Scientist: The target is a bacterial protein containing an AsnC-type helix-turn-helix domain.

Its sequence is: MQLDTISWKILAQLQQDGRASYASIARSVSMSLPAVTERIKRLEEQGIIKGYRAIIDESKLGRGLTVFIHLSTPASRYKDLLSQAEQLDAIRECHHIAGEGSFIIRALISSVQELEPLIEVLSEFGETKSSIVLSSPLLKTTVSP

Our starting design, a helical minibinder of 63 residues, is: SRRLYEEAAEAAERGAREYGSQALRILADGLRYALRKGNARMLRITYRFFRELLAFEERKARQ

Predicted structure:
Amino acid sequence: MQLDTISWKILAQLQQDGRASYASIARSVSMSLPAVTERIKRLEEQGIIKGYRAIIDESKLGRGLTVFIHLSTPASRYKDLLSQAEQLDAIRECHHIAGEGSFIIRALISSVQELEPLIEVLSEFGETKSSIVLSSPLLKTTVSP
Amino acid sequence: SRRLYEEAAEAAERGAREYGSQALRILADGLRYALRKGNARMLRITYRFFRELLAFEERKARQ
């Protein structure tokens, strides 16, 4: 789906500052306040804007170790796995992937004590292989035309 | 061996201070925790993470 230039300008403003007032956005894109308000509502209704959230630096909360866990799980165990993963706060993402490995899981921990029960639970579902994240040199969170 | 992991914990503590690494501090504490509990699997995993992260920090510092 193609967005017009005005919609992209509004999205740019909101991606830079999700708390920007509609009045300030209207000034930035040279539109009236009612026109910007209507455009944003349409972007929300279309599902292009999915919502607004605070962005948290979790490492400043002591959660400084990111681990990716590769887990090979028989298809019959998928529902139970996902149910267990939902209950483990350290698990931030769980992706069902094609190929021999069934899942890639991203966990964020503040201590190895948190990792121990995580590995124990996941190992009930199959073989796990864990990789520590050394750095994240590129994280793109915004979109543009 | 126990001595290997004790030396690793000491090296991780030094590296955490030298490189200002929160992740190395977490791993150092983790090595000492796993040693105290006698948890061989967690020692092996934590030791591998320590080795990989320390090597990365050392390479980065030389560049």

What site does it cover?

Colleague: A largely hydrophobic patch spanning the target's strand residues Leu65, Val67 and Ile132, loop residue Leu134, and a helix carrying Val112, Leu115 and acidic Glu116. The binder faces it with helices 2 and 3. All structures and outcomes here are computational predictions judged at the interface, not measurements. Each mutant is compared with the parent sequence, meaning the best design so far.

Scientist: What do Tyr33Trp and Phe56His do?

Colleague: They are predicted to be neutral, so the parent sequence stays. On helix 2, tryptophan trades tyrosine's hydrogen bond to target Glu116 for broader packing that reaches Val112. On helix 3, histidine keeps contact with target Leu134 but not Ser135.

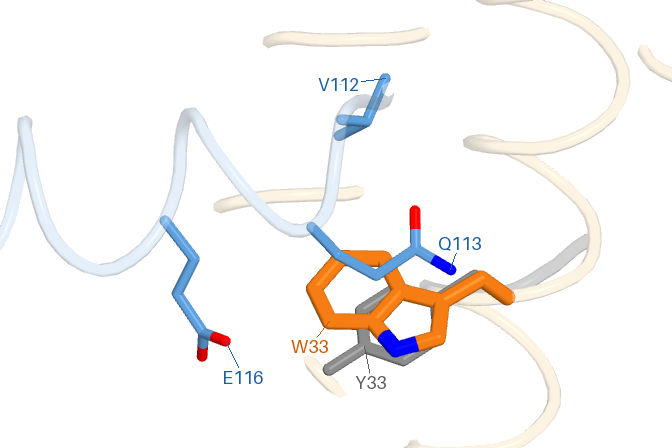
Tyr33Trp beside target Val112, Gln113 and Glu116, with the old side chain gray, the new one orange and target residues blue. In every panel, a dashed line is a polar contact in that particular model; the text counts only contacts that most of the models share.

Scientist: And Tyr33Leu with Leu53Ile?

Colleague: The calculation disfavors them. Leucine cannot hydrogen-bond to target Glu116, and position 53, on helix 3, shifts from target Leu134 to Ile132. The binder's Gln22 and Asn39 also lose hydrogen bonds, so the cost may be spread out.

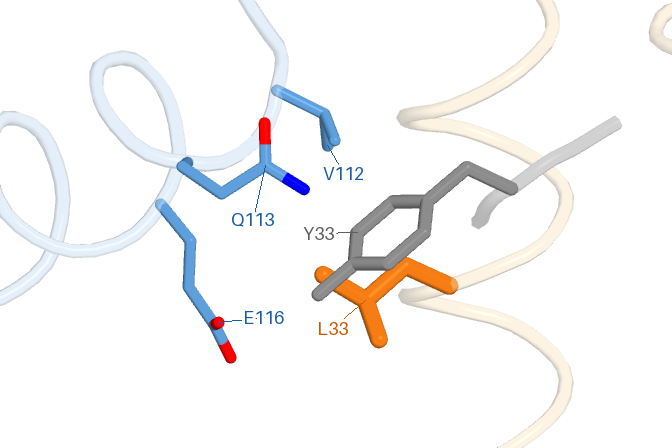
Tyr33Leu beside target Val112, Gln113 and Glu116.

Scientist: What about Gln22Met and Asn39Gln?

Colleague: Predicted affinity is lower. Methionine, on helix 2, cannot make glutamine's hydrogen bonds to the target backbone at Ser59 and Gly64. In the binder's loop, Gln39 preserves the bond to target Glu116, but Tyr33 loses its own.

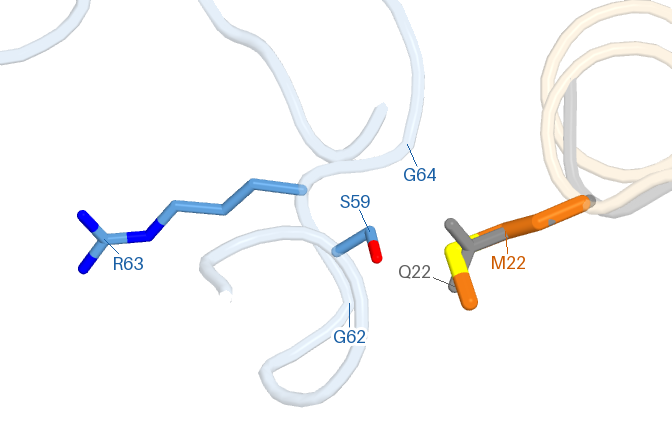
Gln22Met near target Ser59, Gly62, Arg63 and Gly64.

Scientist: How do Phe49Tyr and Glu52Arg fare on helix 3?

Colleague: They are predicted to be strongly deleterious. Tyrosine stays against target Val67 and Ile132 and hydrogen-bonds to Ser130, while binder Arg48 loses its bond to that serine's backbone. Position 52 remains peripheral, so the added hydroxyl is a plausible, unproven cause.

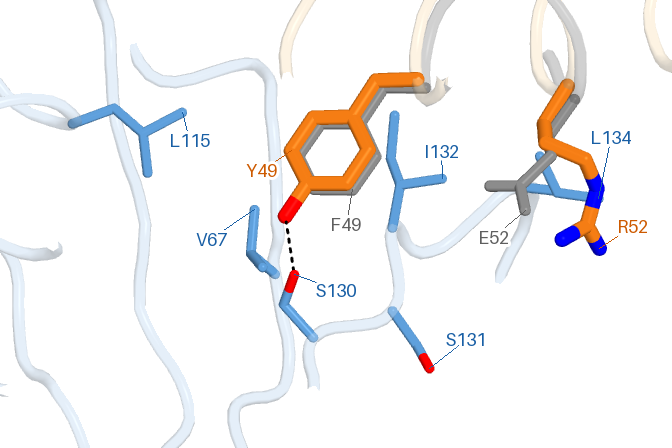
Phe49Tyr and Glu52Arg near target Val67, Ser130, Ile132 and Leu134.

Scientist: Suppose we take Leu27Glu and Ile45Met.

Colleague: That mutant is far inferior by the score and cannot be placed reliably on the target. Originally, Leu27 grazes target Leu65 and Ile132, and Ile45 grazes Leu115 and Ile119. A charge near those hydrophobic strands may be costly, but there are no new contacts to check.

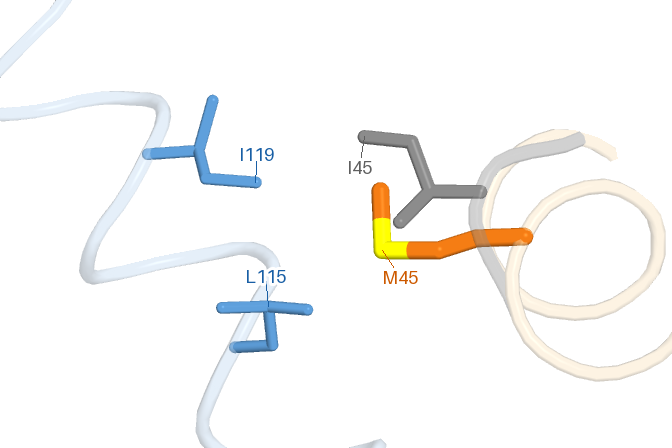
Ile45Met near target Leu115 and Ile119.

Scientist: What happens with Ala23Glu and Phe49Trp?

Colleague: They are predicted to be harmful. Both new side chains rest against target Leu65, and tryptophan reaches Leu115 while leaving Ser131. The larger ring may fit poorly, or the carboxylate may not suit its nonpolar neighbor.

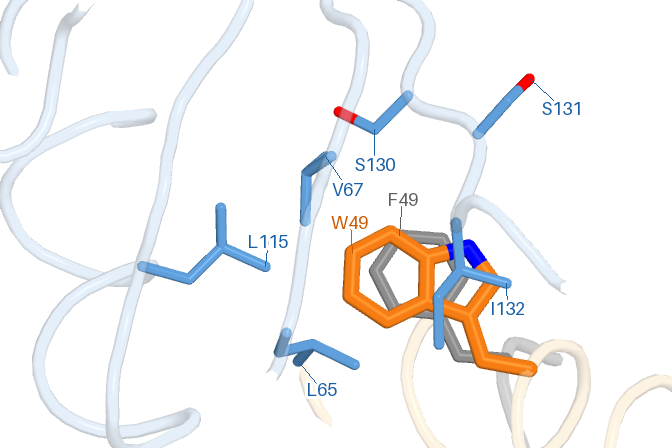
Phe49Trp among target Leu65, Val67, Leu115 and Ile132.

Scientist: And Tyr33Leu paired with Arg41Lys?

Colleague: Predicted affinity is much lower. Leucine touches target Gln113 but again lacks the bond to Glu116, while position 41 stays at the edge of the target helix. Tryptophan's mutant tolerates losing that bond, so aromatic bulk at 33 may matter more.

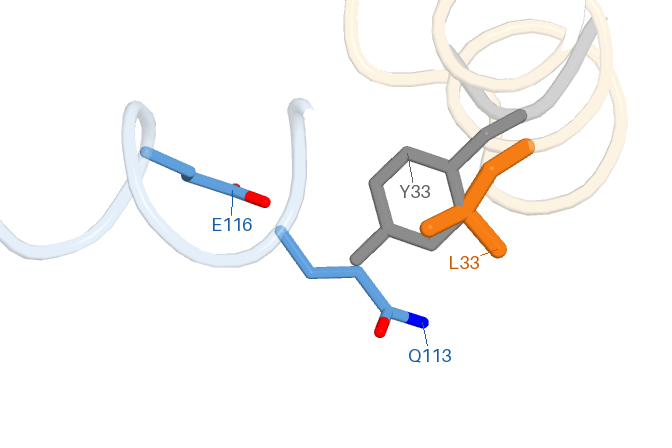
Tyr33Leu beside target Gln113 and Glu116.

Scientist: What of Glu52Asn and Leu53Ala?

Colleague: They are inferior by the score. Position 52 has little contact either way, but alanine gives up leucine's packing against target Leu134, and binder Phe49 loses target Val67. Thinner hydrophobic coverage could explain it.

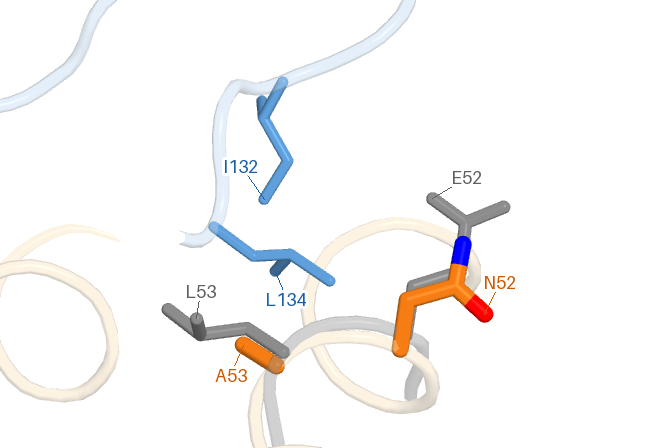
Leu53Ala and Glu52Asn near target Ile132 and Leu134.

Scientist: How about Gln22Asn with Met42Tyr?

Colleague: The calculation strongly disfavors them. The shorter asparagine loses the backbone bonds to target Ser59 and Gly64. On helix 3, tyrosine keeps methionine's contacts with target Leu115 and Glu116 and adds Ile119, but other contacts rearrange. Either edit could be responsible.

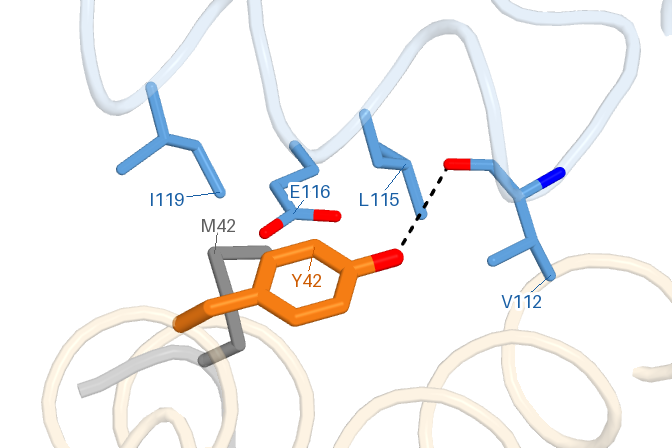
Met42Tyr beside target Val112, Leu115, Glu116 and Ile119.

Scientist: What do Ala34Leu and Phe56Tyr do?

Colleague: They are predicted to be beneficial, and this mutant becomes the parent sequence. Leucine reaches from helix 2 to target Val112, a hydrophobic contact alanine lacks. Tyrosine keeps its ring against target Leu134 and adds a hydrogen bond to Ser135. Binder Lys37 and Met42 also gain contacts with the target helix. Neither edit can take sole credit.

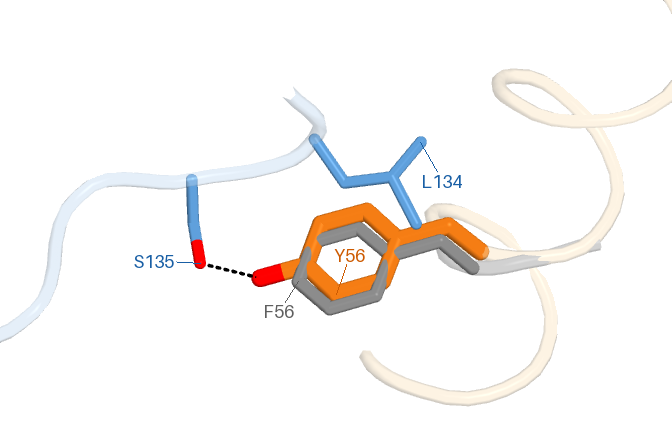
Phe56Tyr beside target Leu134 and Ser135.

Scientist: From there, what about Gly30Tyr and Phe49Gln?

Colleague: They are predicted to be very harmful, and no dependable binding arrangement emerges. Glutamine removes the ring covering target Val67 and Ile132, and tyrosine adds bulk where glycine skims target Val112. Either might disrupt the fit.

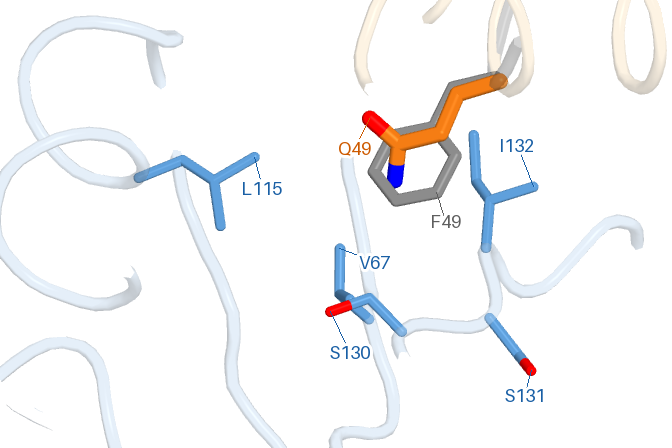
Phe49Gln, laid onto the earlier design's pose, near target Val67, Leu115 and Ile132.

Scientist: And Glu10Asp with Thr46Val?

Colleague: They are predicted to be harmless, but are not kept. Position 10, on helix 1, makes no lasting target contact. Valine fits more closely against target Val112 than threonine does, without evident benefit.

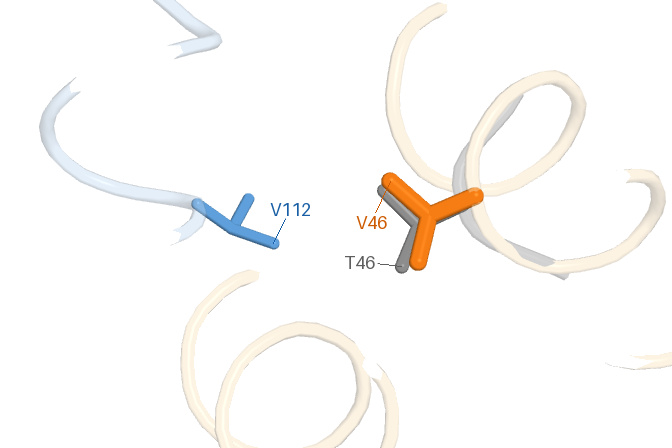
Thr46Val beside target Val112.

Scientist: What follows from Leu34Asp and Tyr56Phe?

Colleague: Predicted affinity is far lower. Aspartate mostly loses target Val112, and phenylalanine cannot hydrogen-bond to target Ser135. Since the starting design accommodates Phe56, I suspect the charge beside valine.

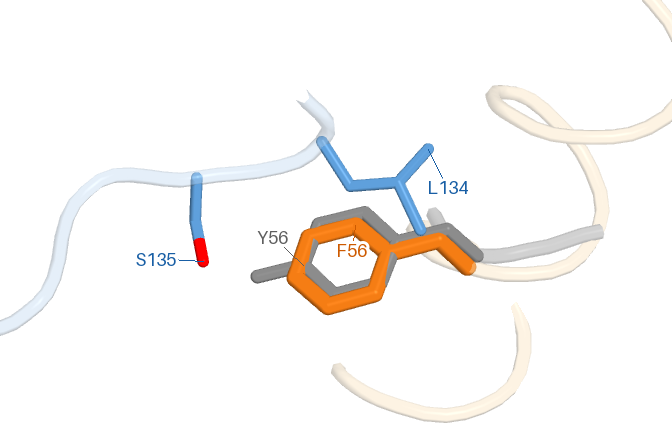
Tyr56Phe beside target Leu134 and Ser135.

Scientist: How do Arg41Phe and Leu53Thr compare?

Colleague: They are about level by the score, so the parent sequence stands. There, Arg41 now hydrogen-bonds to target Ser123; phenylalanine lies against Ile119 instead. Threonine largely releases target Leu134, and Tyr56 loses its bond to target Ser135. Gains and losses may cancel.

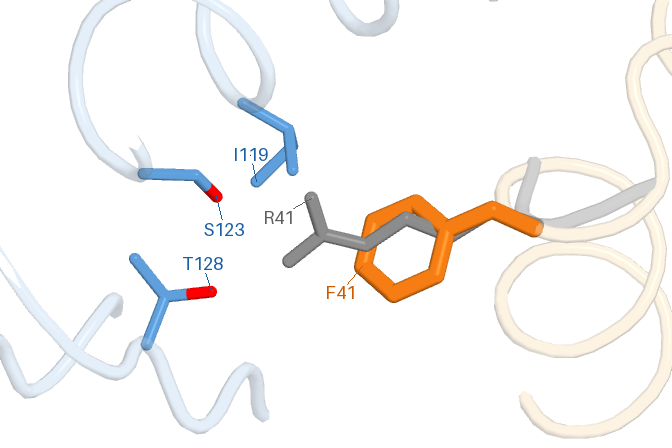
Arg41Phe near target Ile119, Ser123 and Thr128.

Scientist: What about Ile26Thr and Arg48Leu?

Colleague: They are predicted to be neutral and are not carried forward. On helix 2, threonine retains target Leu65 and Ser111 but drops Gly64 and Ser110. Binder positions 48 and 22 both lose their bonds to the target backbone. The contacts do not explain why this costs so little.

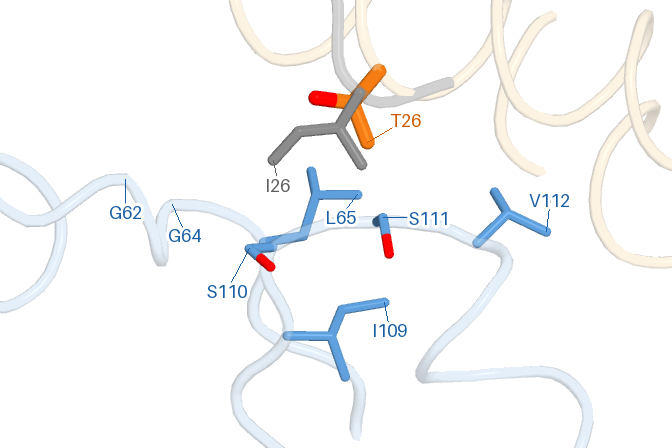
Ile26Thr near target Gly64, Leu65, Ser110 and Ser111.

Scientist: And Leu34Ala with Thr46Leu?

Colleague: That pair is disfavored by the calculation. Alanine no longer reaches target Val112, while Leu46 gains target Leu115 and nearby contacts shift. This fits a useful role for Leu34, though bulk at 46 could also hurt.

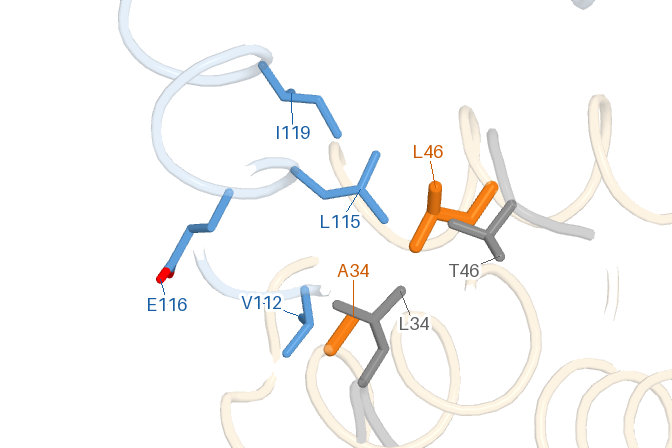
Thr46Leu and Leu34Ala near target Val112, Leu115, Glu116 and Ile119.

Scientist: What happens with Ile26Thr and Leu53Val?

Colleague: The calculation favors them, and both enter the parent sequence. Threonine again keeps target Leu65 and Ser111, while binder Gln22 loses its hydrogen bonds. Position 53 moves from target Leu134 to Ile132, and Tyr33 adds packing against target Glu116. Valine may suit the strand, but isoleucine makes the same switch in a disfavored mutant, so that contact alone is no explanation.

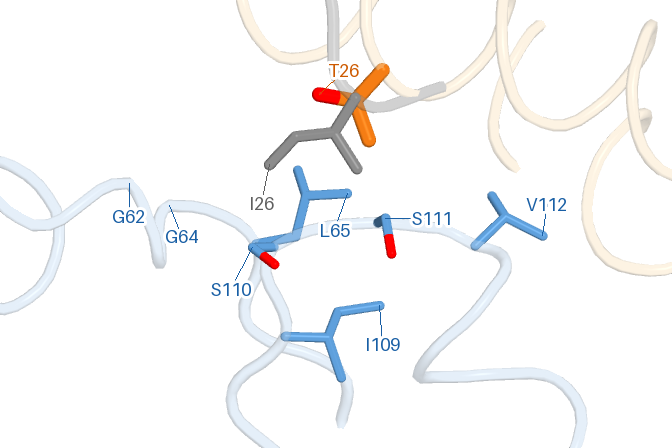
Ile26Thr beside target Gly64, Leu65, Ser110 and Ser111.

Scientist: How about Arg41Thr and Phe49Leu?

Colleague: They are predicted to be deleterious. Threonine loses the bond to target Ser123, and leucine keeps target Ser130 and Ile132 but misses Val67 and Ser131. Since a neutral mutant also lacks Arg41, the missing ring seems the likelier cause.

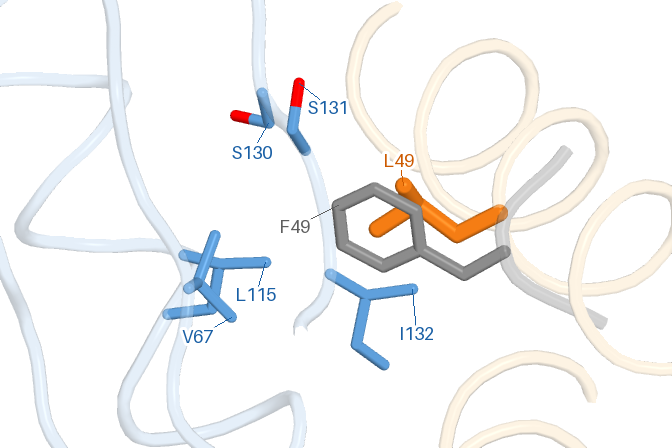
Phe49Leu near target Val67, Ser130, Ser131 and Ile132.

Scientist: And Tyr33Pro with Leu34Met?

Colleague: They are far inferior by the score. Methionine still covers target Val112, but proline loses Glu116 and only brushes Gln113. It may also distort the binder's helix 2.

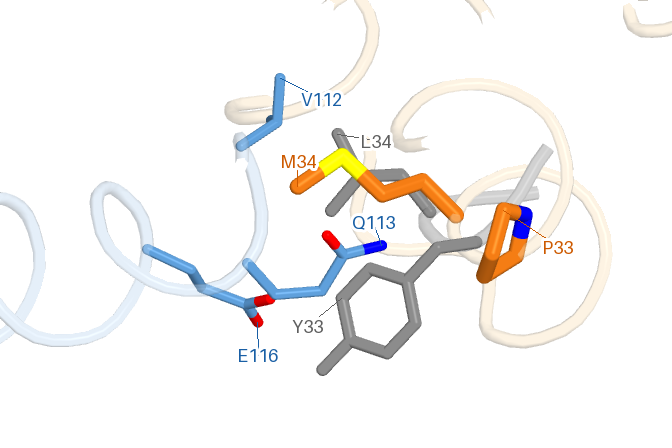
Leu34Met and Tyr33Pro beside target Val112, Gln113 and Glu116.

Scientist: Which design is best overall?

Colleague: The one carrying Ile26Thr, Ala34Leu, Leu53Val and Phe56Tyr. Its predicted affinity is higher than the starting design's, and its interface is modelled with confidence.

Its sequence is: SRRLYEEAAEAAERGAREYGSQALRTLADGLRYLLRKGNARMLRITYRFFREVLAYEERKARQ

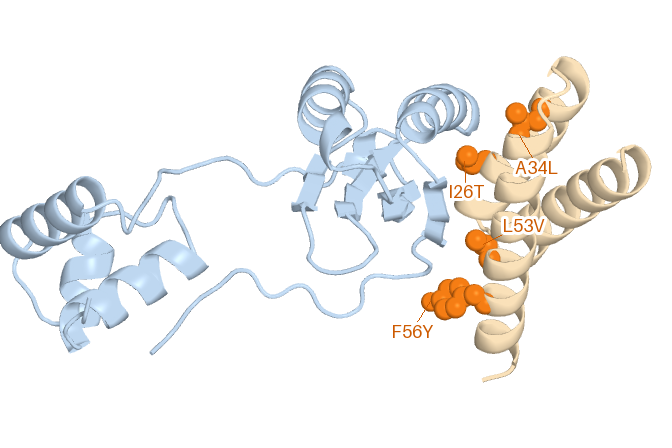
The final complex, with the target pale blue, the binder pale orange and side chains that differ from the start as orange spheres.

Scientist: So what does this target want from a binder?

Colleague: Paired edits make single-position lessons tentative, but the predictions favor a hydrophobic center with polar edges. Against the target's strands, they favor Phe49 over Val67 and Ile132; every mutant replacing it fares worse. Against the target's helix, they favor an aromatic at 33 beside Gln113 and Glu116, Leu34 on Val112, and Met42 on Leu115 and Ile119, with binder Tyr33 and Asn39 hydrogen-bonding to Glu116.

Compact Thr26 and Val53 are favored together, and Tyr56 covers target Leu134, although its bond to Ser135 is absent from the final model. The binder's Arg41 and Arg48 supply hydrogen bonds but appear replaceable. The predictions argue against acidic residues at 23, 27 or 34 beside hydrophobic target surface, leucine or proline at 33, and assuming that a bigger side chain helps just because it touches more.